# Side-chain substitutions at the interface of a nanobody with LlaIC

The starting design was a 117-residue nanobody modelled against LlaIC, a protein from Bacilli, where it lay across two helical segments and the short loop joining them. All effects on binding described here, like the structures behind them, were computed by structure prediction rather than measured in a laboratory.

Target sequence: MGFSYERLWELTLKRRINKTSLRDMAGITNSTLSRLSKDETVSMEALARLCEALQCQLEEIIEYKLENKDRVE

Starting nanobody: QVQLQESGGGLVQAGGSLRLSCAASGSTSGIDMMGWYRQAPGKQRELVAVIADEHTYLADSVKGRFTISRDNAKNTVYLQMDSLRPEDTAVYYCNAQVPLYIIQDYWGQGTQVTVSS

Co-folded model of the target and the binder:
């Protein structure tokens, strides 16, 4: 699965928001926070809460990285 | 109470490298985020890099040239600065954030980096 939340973490560090503060601002659970940290799926509702808390668009949080078949992984 | 001590600054020719260190002491168990800011004469202080857990952020102006890392055993954060340019000349400040009852920011005294052409 090619989902990545790297943009989310870069944005939060740029704004000096730690993970605990992000959880509380967005009203998400520790389970959701853990899944975000592992690049796992979360609900569309959780993504919306993140966008509202950070006042950003969805593309600033999540991306889907297509596999480069010419690369050795 | 957290004290931050920067070291590693100095004068270097353009294209050279420096490694800044920031050692944290005192009540360090609560430190969540550490980072580097810089301020050139007559300019606003700007964020350079941040590290928290396994995630890092680097400002666009230094991406590809600077690397931030942390030695948790020593409570020390490093800024490796490669391919230095005259526009990197500034006082570099270490910062630590502690999210206790209120979010507390701690700052070092700063270390001068001067890049000559």
């Amino acid at each position: 699965m090619g989902f990545s939340y790297e943009r989310l973490w870069e944005l939060t560090l740029k704004r000096r928001i730690n993970k605990t503060s992000l959880r509380d601002m967005a009203g998400i659970t520790n389970s959701t926070l853990s899944r975000l940290s592992k690049d796992e799926t979360v609900s569309m509702e959780a993504l919306a809460r993140l966008c509202e808390a950070l006042q950003c668009q969805l593309e600033e949080i999540i991306e889907y990285k297509l596999e480069n078949k010419d690369r050795v992984e | 109470q957290v004290q931050l001590q920067e070291s590693g600054g100095g004068l270097v020719q353009a294209g050279g490298s420096l490694r800044l260190s920031c050692a944290a002491s005192g009540s360090t168990s609560g430190i969540d985020m550490m980072g580097w800011y810089r301020q050139a004469p007559g300019k606003q202080r700007e964020l350079v890099a941040v590290i928290a857990d396994e995630h890092t952020y680097l400002a666009d102006s230094v991406k590809g040239r600077f690397t931030i890392s942390r030695d948790n055993a020593k409570n020390t954060v490093y800024l490796q600065m490669d391919s230095l340019r005259p526009e990197d000349t500034a006082v570099y400040y270490c910062n630590a954030q502690v999210p206790l009852y209120i979010i507390q920011d701690y700052w070092g005294q700063g270390t001068q980096v001067t890049v000559s052409s």

Residues are numbered sequentially along each chain, not by an antibody scheme. In the target's loop, Arg16 formed hydrogen bonds with the nanobody's Tyr37 and Asn95, a salt bridge with Asp105 and, through its backbone, a hydrogen bond with Gln97. From CDR1, Asp32 hydrogen-bonded to target Asn18, while Met33 lay against Leu13, Arg16, Ile17 and Asn18. Along the target helix preceding the loop, Trp9 met the nanobody's His55, Leu13 met Val50, and Lys14 met Leu47 and Tyr57. Each variant was built on the best design so far, the current lead, and compared with it.

## 1. D53Y and Y57E

The CDR2 substitutions D53Y and Y57E gave a variant predicted to bind far worse than the starting design. Asp53 had only grazed target Lys19, whereas Tyr57 had rested against Lys14. Glutamate might have been expected to suit a lysine, but it lacks a ring to cover the lysine's hydrocarbon stem. The variant could not be placed reliably on the target, so its contacts were unknown.

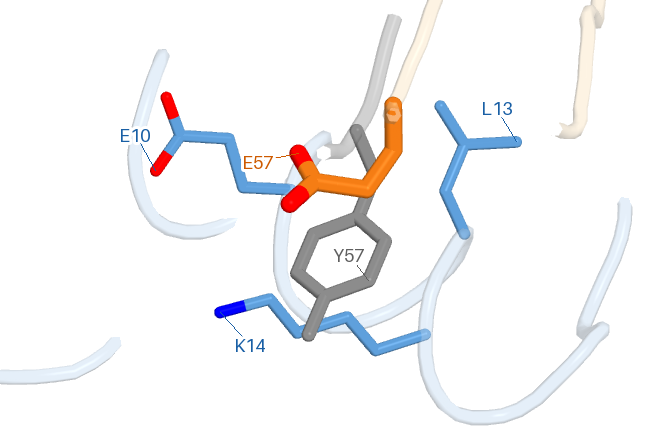
Y57E beside target Glu10, Leu13 and Lys14, with the old side chain in gray, the new one in orange and target residues in blue. Throughout, dashed lines are the polar contacts of just the one model drawn; a bond that most other predictions lack is treated as absent in the text.

## 2. D32S and D105I

With D32S in CDR1 and D105I in CDR3, predicted binding was about the same, and neither was kept. Ser32 made only a faint contact with target Asn18 in place of the hydrogen bond, and Ile105 gave up the salt bridge to Arg16 without finding another partner. Neither polar interaction therefore appeared essential, perhaps because water competes well for such groups.

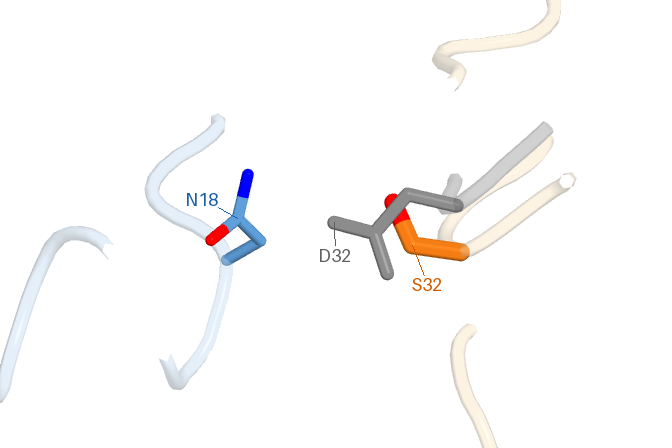
D32S next to target Asn18.

## 3. V50F

The single CDR2 substitution V50F was predicted to bind worse and was dropped. Val50 had sat against target Leu13, and with phenylalanine there the complex had no dependable arrangement. Both side chains are hydrophobic, so the likelier difficulty was fitting a large ring into a space suited to valine.

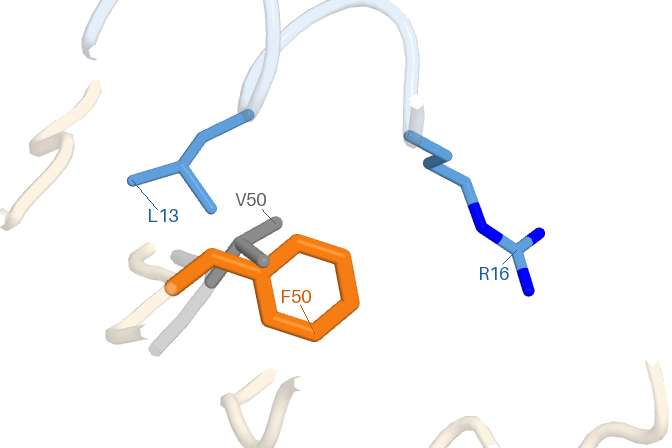
V50F with target Leu13 and Arg16.

## 4. D32R and A52I

Combining D32R in CDR1 with A52I in CDR2 made predicted binding far worse. Asp32 had hydrogen-bonded to target Asn18, and Ala52 had just reached Leu13. The variant's position on the target was uncertain. Since variant 2 had tolerated losing that hydrogen bond, added bulk at either site or the reversed charge seemed a more plausible cause.

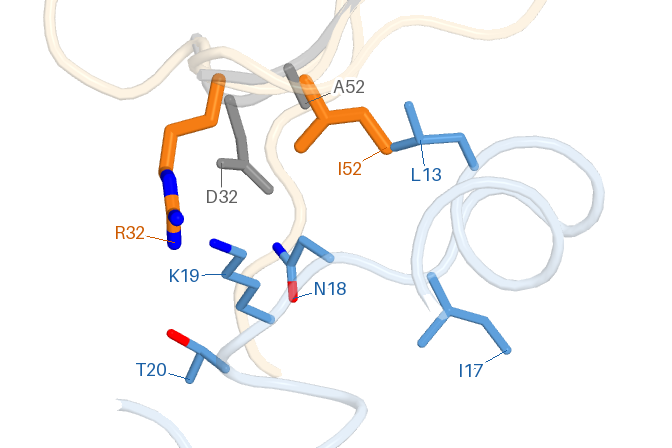
A52I and D32R, superimposed on the earlier design's pose, near target Leu13, Ile17, Asn18, Lys19 and Thr20.

## 5. H55I and Y57F

A variant carrying H55I and Y57F, both in CDR2, was predicted to bind far worse. His55 had lain against target Trp9 and Tyr57 against Lys14, but no trustworthy geometry emerged for their replacements. Isoleucine removed a flat ring next to the tryptophan, while phenylalanine removed only a hydroxyl group. Either loss could have mattered.

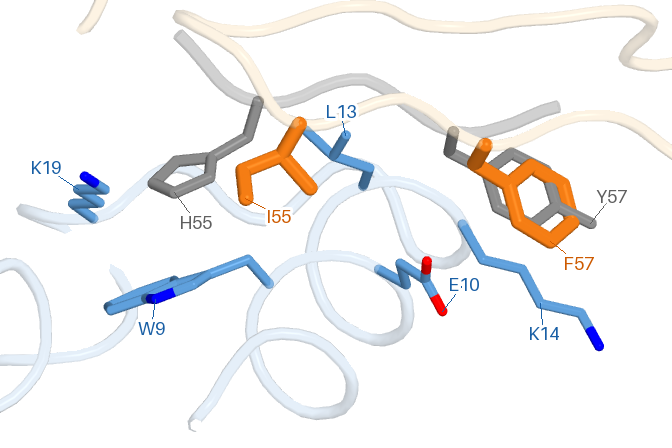
H55I and Y57F facing target Trp9, Glu10, Leu13, Lys14 and Lys19.

## 6. D53T and Y57I

D53T with Y57I was also predicted to bind far worse. The residues that had met target Lys19 and Lys14 both became β-branched, and the nanobody no longer took up a well-defined position. If position 57 was responsible, hydrophobic character alone could not stand in for tyrosine.

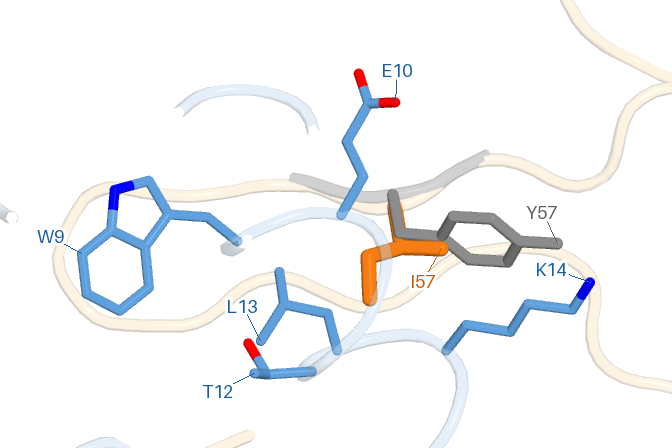
Y57I, overlaid on the earlier design's pose, beside target Trp9, Glu10, Thr12, Leu13 and Lys14.

## 7. D53K and T56R

Introducing D53K and T56R into CDR2 led to worse predicted binding, so the starting design remained the current lead. Lys53 lost the slight contact with target Lys19, and Arg56, like threonine, only brushed Glu10 and Leu13. The nanobody's Tyr57 gained contact with Glu10. Extra positive charge near the target's lysines may have been unfavorable, although no direct repulsion was seen.

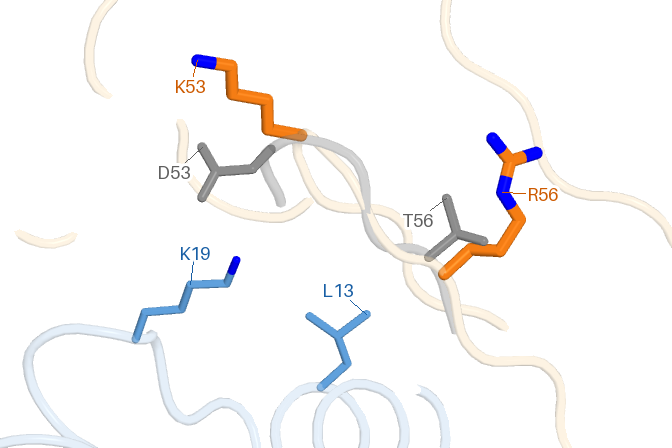
T56R and D53K with target Leu13 and Lys19.

## 8. T56N

On its own, T56N left predicted binding essentially unchanged and was not adopted. One small polar residue replaced another at the margin of the interface, and both made only glancing contact with target Glu10 and Leu13.

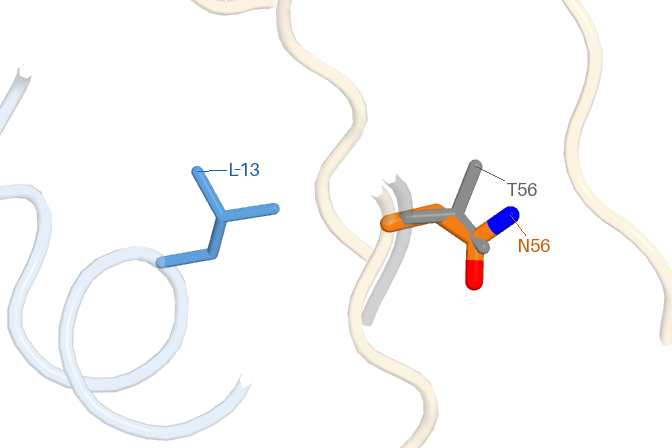
T56N near target Leu13.

## 9. M33Q and P99G

M33Q in CDR1 together with P99G in CDR3 was predicted to bind better, and this variant became the current lead. Gln33 stayed against target Leu13 but gave up methionine's packing with Arg16, Ile17 and Asn18, and the nanobody's Asp32 lost its hydrogen bond to Asn18. Gly99, like proline, hardly met Asn18. Its neighbors, however, engaged: the Leu100 backbone hydrogen-bonded to target Asn18, and Tyr101 settled against Thr20. Glycine's flexibility may have let CDR3 adjust, or glutamine may have suited the polar loop, but the two effects were not separated.

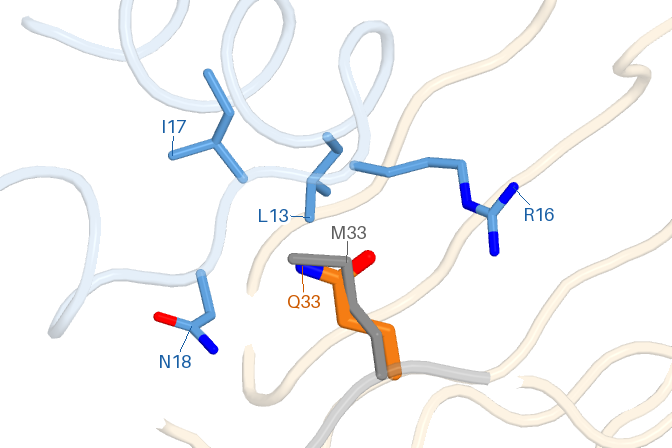
M33Q among target Leu13, Arg16, Ile17 and Asn18.

## 10. Y57M and Y101W

Against the new lead, the pair Y57M and Y101W was predicted to bind far worse. Tyr57 in CDR2 had covered target Leu13 and Lys14, and Tyr101 in CDR3 had covered Thr20, so aromatic contacts on both helices were altered at once. The modelled complex was too uncertain to show which change mattered.

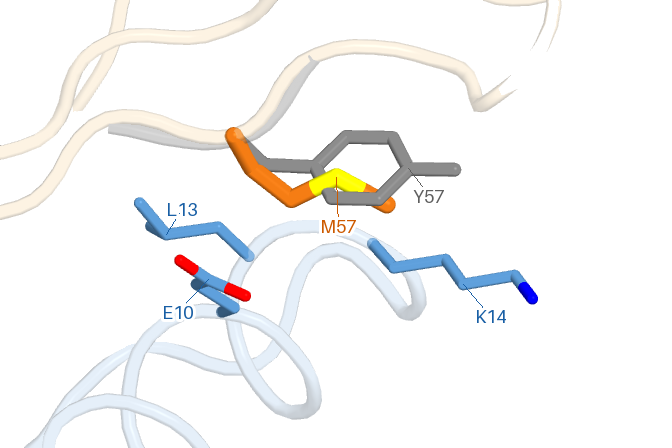
Y57M, placed on the earlier design's pose, with target Glu10, Leu13 and Lys14.

## 11. Y57M and I103L

Predicted binding was again far worse when Y57M was paired with I103L in CDR3. Met57 lay against target Glu10, Leu13 and Lys14, and Leu103 skimmed Arg16 and Asn18. The nanobody's Asp32 also gained contact with Asn18, and its Lys63 formed a salt bridge with Glu10. These contacts did not explain the decline, a reminder that a more extensive interface need not be a more favorable one.

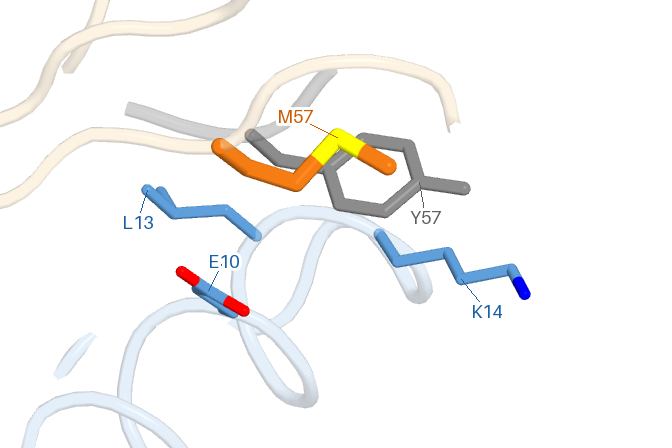
Y57M alongside target Glu10, Leu13 and Lys14.

## 12. E54D and I103L

The conservative substitutions E54D and I103L were predicted to bind about as well as the current lead and were not retained. Neither acidic residue at CDR2 position 54 held a lasting contact, and Leu103 stayed at the fringe of target Asn18. New packing of Asp32 with target Asn18 and of Gln97 with Arg16 brought no evident benefit. Because I103L was tolerated here, Y57M was the probable cause of the decline in variant 11.

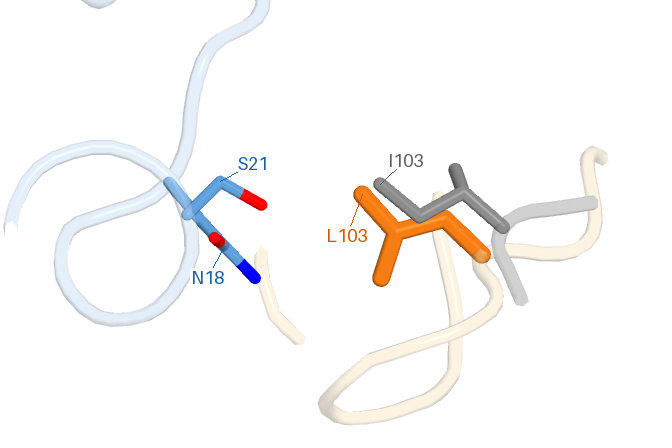
I103L near target Asn18 and Ser21.

## 13. T56N

T56N, now made alongside Gln33 and Gly99, was predicted to bind better and was carried forward. Asn56 remained peripheral, adding a faint contact with target Glu6 to those with Glu10 and Leu13. Farther away, the nanobody's Gln33 and Gln97 both closed against target Arg16. The benefit may thus have been indirect, through a small change in seating. The contrast with variant 8 showed that the same substitution could fare differently in a different background.

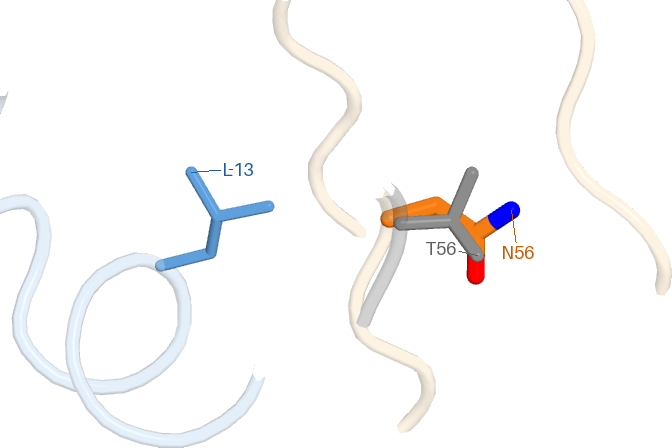
T56N shown with target Leu13.

## 14. N95R and G99E

The CDR3 substitutions N95R and G99E produced far worse predicted binding. Asn95 had hydrogen-bonded to target Arg16, and Gly99 had lain at the edge of Asn18. No reliable placement was found for the variant. Arginine would put a long, positive side chain beside Arg16, and glutamate would restrict the backbone more than glycine, so either could have disturbed the fit.

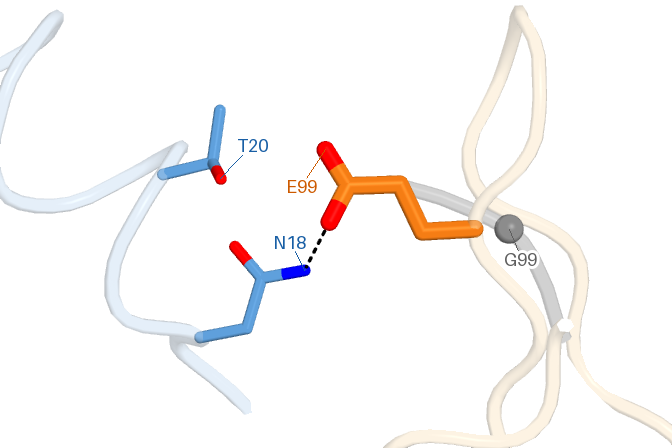
G99E beside target Asn18 and Thr20.

## 15. Y57R and L100D

With Y57R and L100D, the nanobody was predicted to bind far worse. Tyr57 had rested on target Leu13 and Lys14, and Leu100 had bonded to Asn18 through its backbone. The new contacts could not be established. Aspartate could in principle keep a backbone bond, whereas arginine replaced a ring with a positive charge near Lys14, making Y57R the stronger suspect.

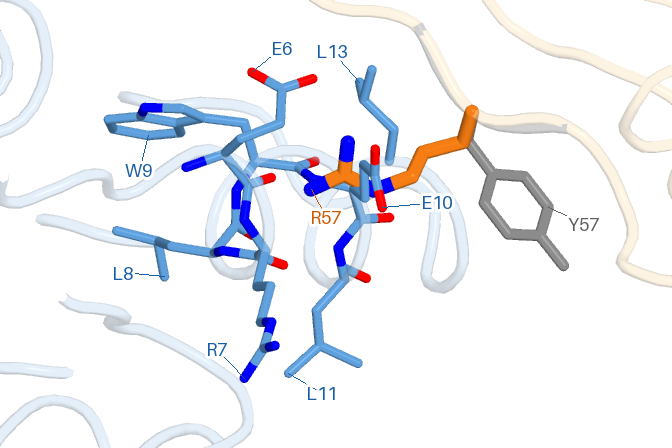
Y57R, superimposed on the earlier design's pose, with target residues including Glu6, Trp9, Glu10 and Leu13.

## 16. Y57V and Y101V

Replacing two tyrosines through Y57V and Y101V likewise gave far worse predicted binding. The nanobody's orientation became ill-defined. Valine was probably too short to reproduce the contacts of Tyr57 with target Leu13 and Lys14, or of Tyr101 with Thr20. Length alone, however, could not account for the earlier results at position 57.

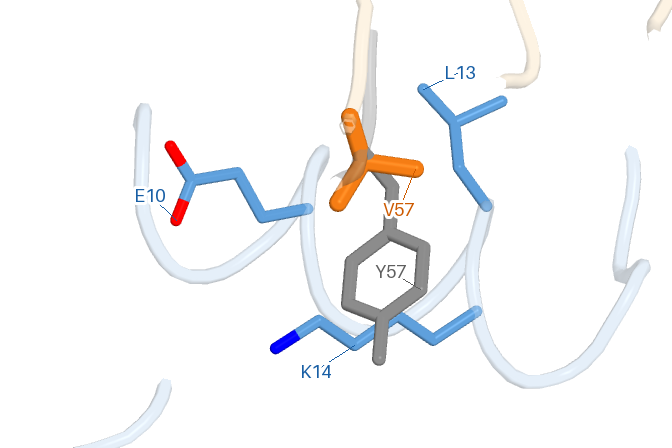
Y57V opposite target Glu10, Leu13 and Lys14.

## 17. Q97R and L100G

Q97R and L100G in CDR3 made little difference to predicted binding, and the current lead stood. Arg97 lay against target Arg16 and hydrogen-bonded to its backbone, but brought two positive charges close together. Gly100 lost the backbone bond to target Asn18 and Tyr101 left Thr20, while the nanobody's Asp32 regained its bond to Asn18. These gains and losses may have roughly cancelled.

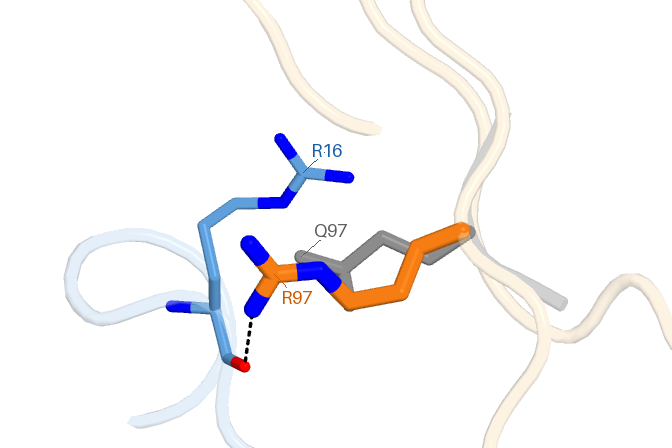
Q97R next to target Arg16.

## 18. N56L and I103V

The variant with N56L and I103V was predicted to bind much like the current lead and was set aside. Leu56 only grazed target Glu10 and Leu13, losing the faint contact with Glu6, and Val103 remained marginal to Asn18. Both positions appeared tolerant, which argued against a specific amide interaction as the source of the gain in variant 13.

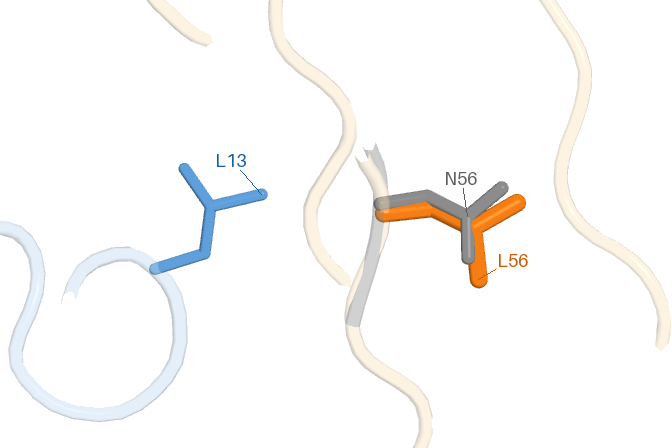
N56L near target Leu13.

## 19. D53E and E54W

D53E and E54W in CDR2 were together predicted to bind better, and both were kept. The original residues had scarcely reached target Lys19. Glu53 made no persistent contact, but Trp54 spread across target Trp9, Thr12, Leu13 and Lys19, whose nonpolar parts suit a broad indole ring. Nearby, the nanobody's Ala52 closed onto Leu13, and His55 onto Glu6 and Glu10. In exchange, Gln33 and Gln97 lost their packing with target Arg16, and Tyr57 its packing with Leu13. The contacts pointed to tryptophan as the likelier contributor, although it was never tested alone.

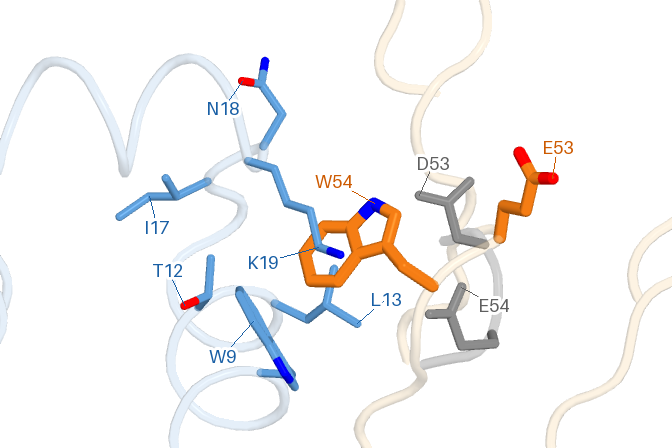
E54W and D53E with target Trp9, Thr12, Leu13, Ile17, Asn18 and Lys19.

## The resulting design and the preferences of LlaIC

Variant 19 was the best design overall. It carried M33Q, D53E, E54W, T56N and P99G, had a confidently modelled interface, and was predicted to bind far better than the starting nanobody.

Final sequence: QVQLQESGGGLVQAGGSLRLSCAASGSTSGIDQMGWYRQAPGKQRELVAVIAEWHNYLADSVKGRFTISRDNAKNTVYLQMDSLRPEDTAVYYCNAQVGLYIIQDYWGQGTQVTVSS

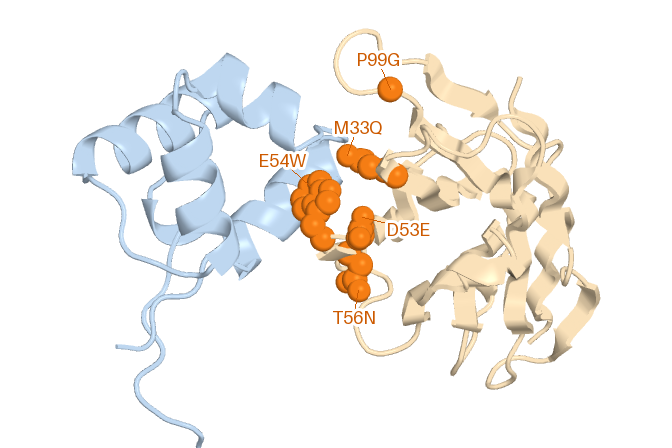
The whole final complex, with the target in pale blue, the nanobody in pale orange and side chains that differ from the start as orange spheres.

Along the target helix from Glu6 to Lys14, the predictions favored aromatic and compact aliphatic side chains. The nanobody's Trp54 covered the patch around Trp9 and Leu13, His55 met Glu6, Trp9 and Glu10, and Tyr57 met Glu10 and Lys14. The small Val50 and Ala52 fitted against target Leu13, and Leu47 against Lys14.

At the target's loop, they favored neutral hydrogen-bonding groups. The nanobody's Gln33, Tyr37 and Asn95 bonded to Arg16, Gln97 to its backbone, and Gln33 also to the backbone of Ile17. With glycine at position 99, CDR3 presented the Leu100 backbone to target Asn18 and the Tyr101 ring to Thr20. A salt bridge from Asp105 appeared dispensable, and nanobody positions 56 and 103 accepted several uncharged residues.

The change most clearly disfavored was replacing Tyr57: every variant lacking it was predicted to bind far worse, although each carried a second substitution. The predictions also argued against a large ring at position 50 and, less certainly because the changes were paired, against enlarging Ala52, replacing His55 or adding positive charge at positions 32, 53, 56 and 95. Overall, they favored a binder with broad rings along the helix, small side chains where it approached Leu13 closely, and uncharged polar partners around Arg16.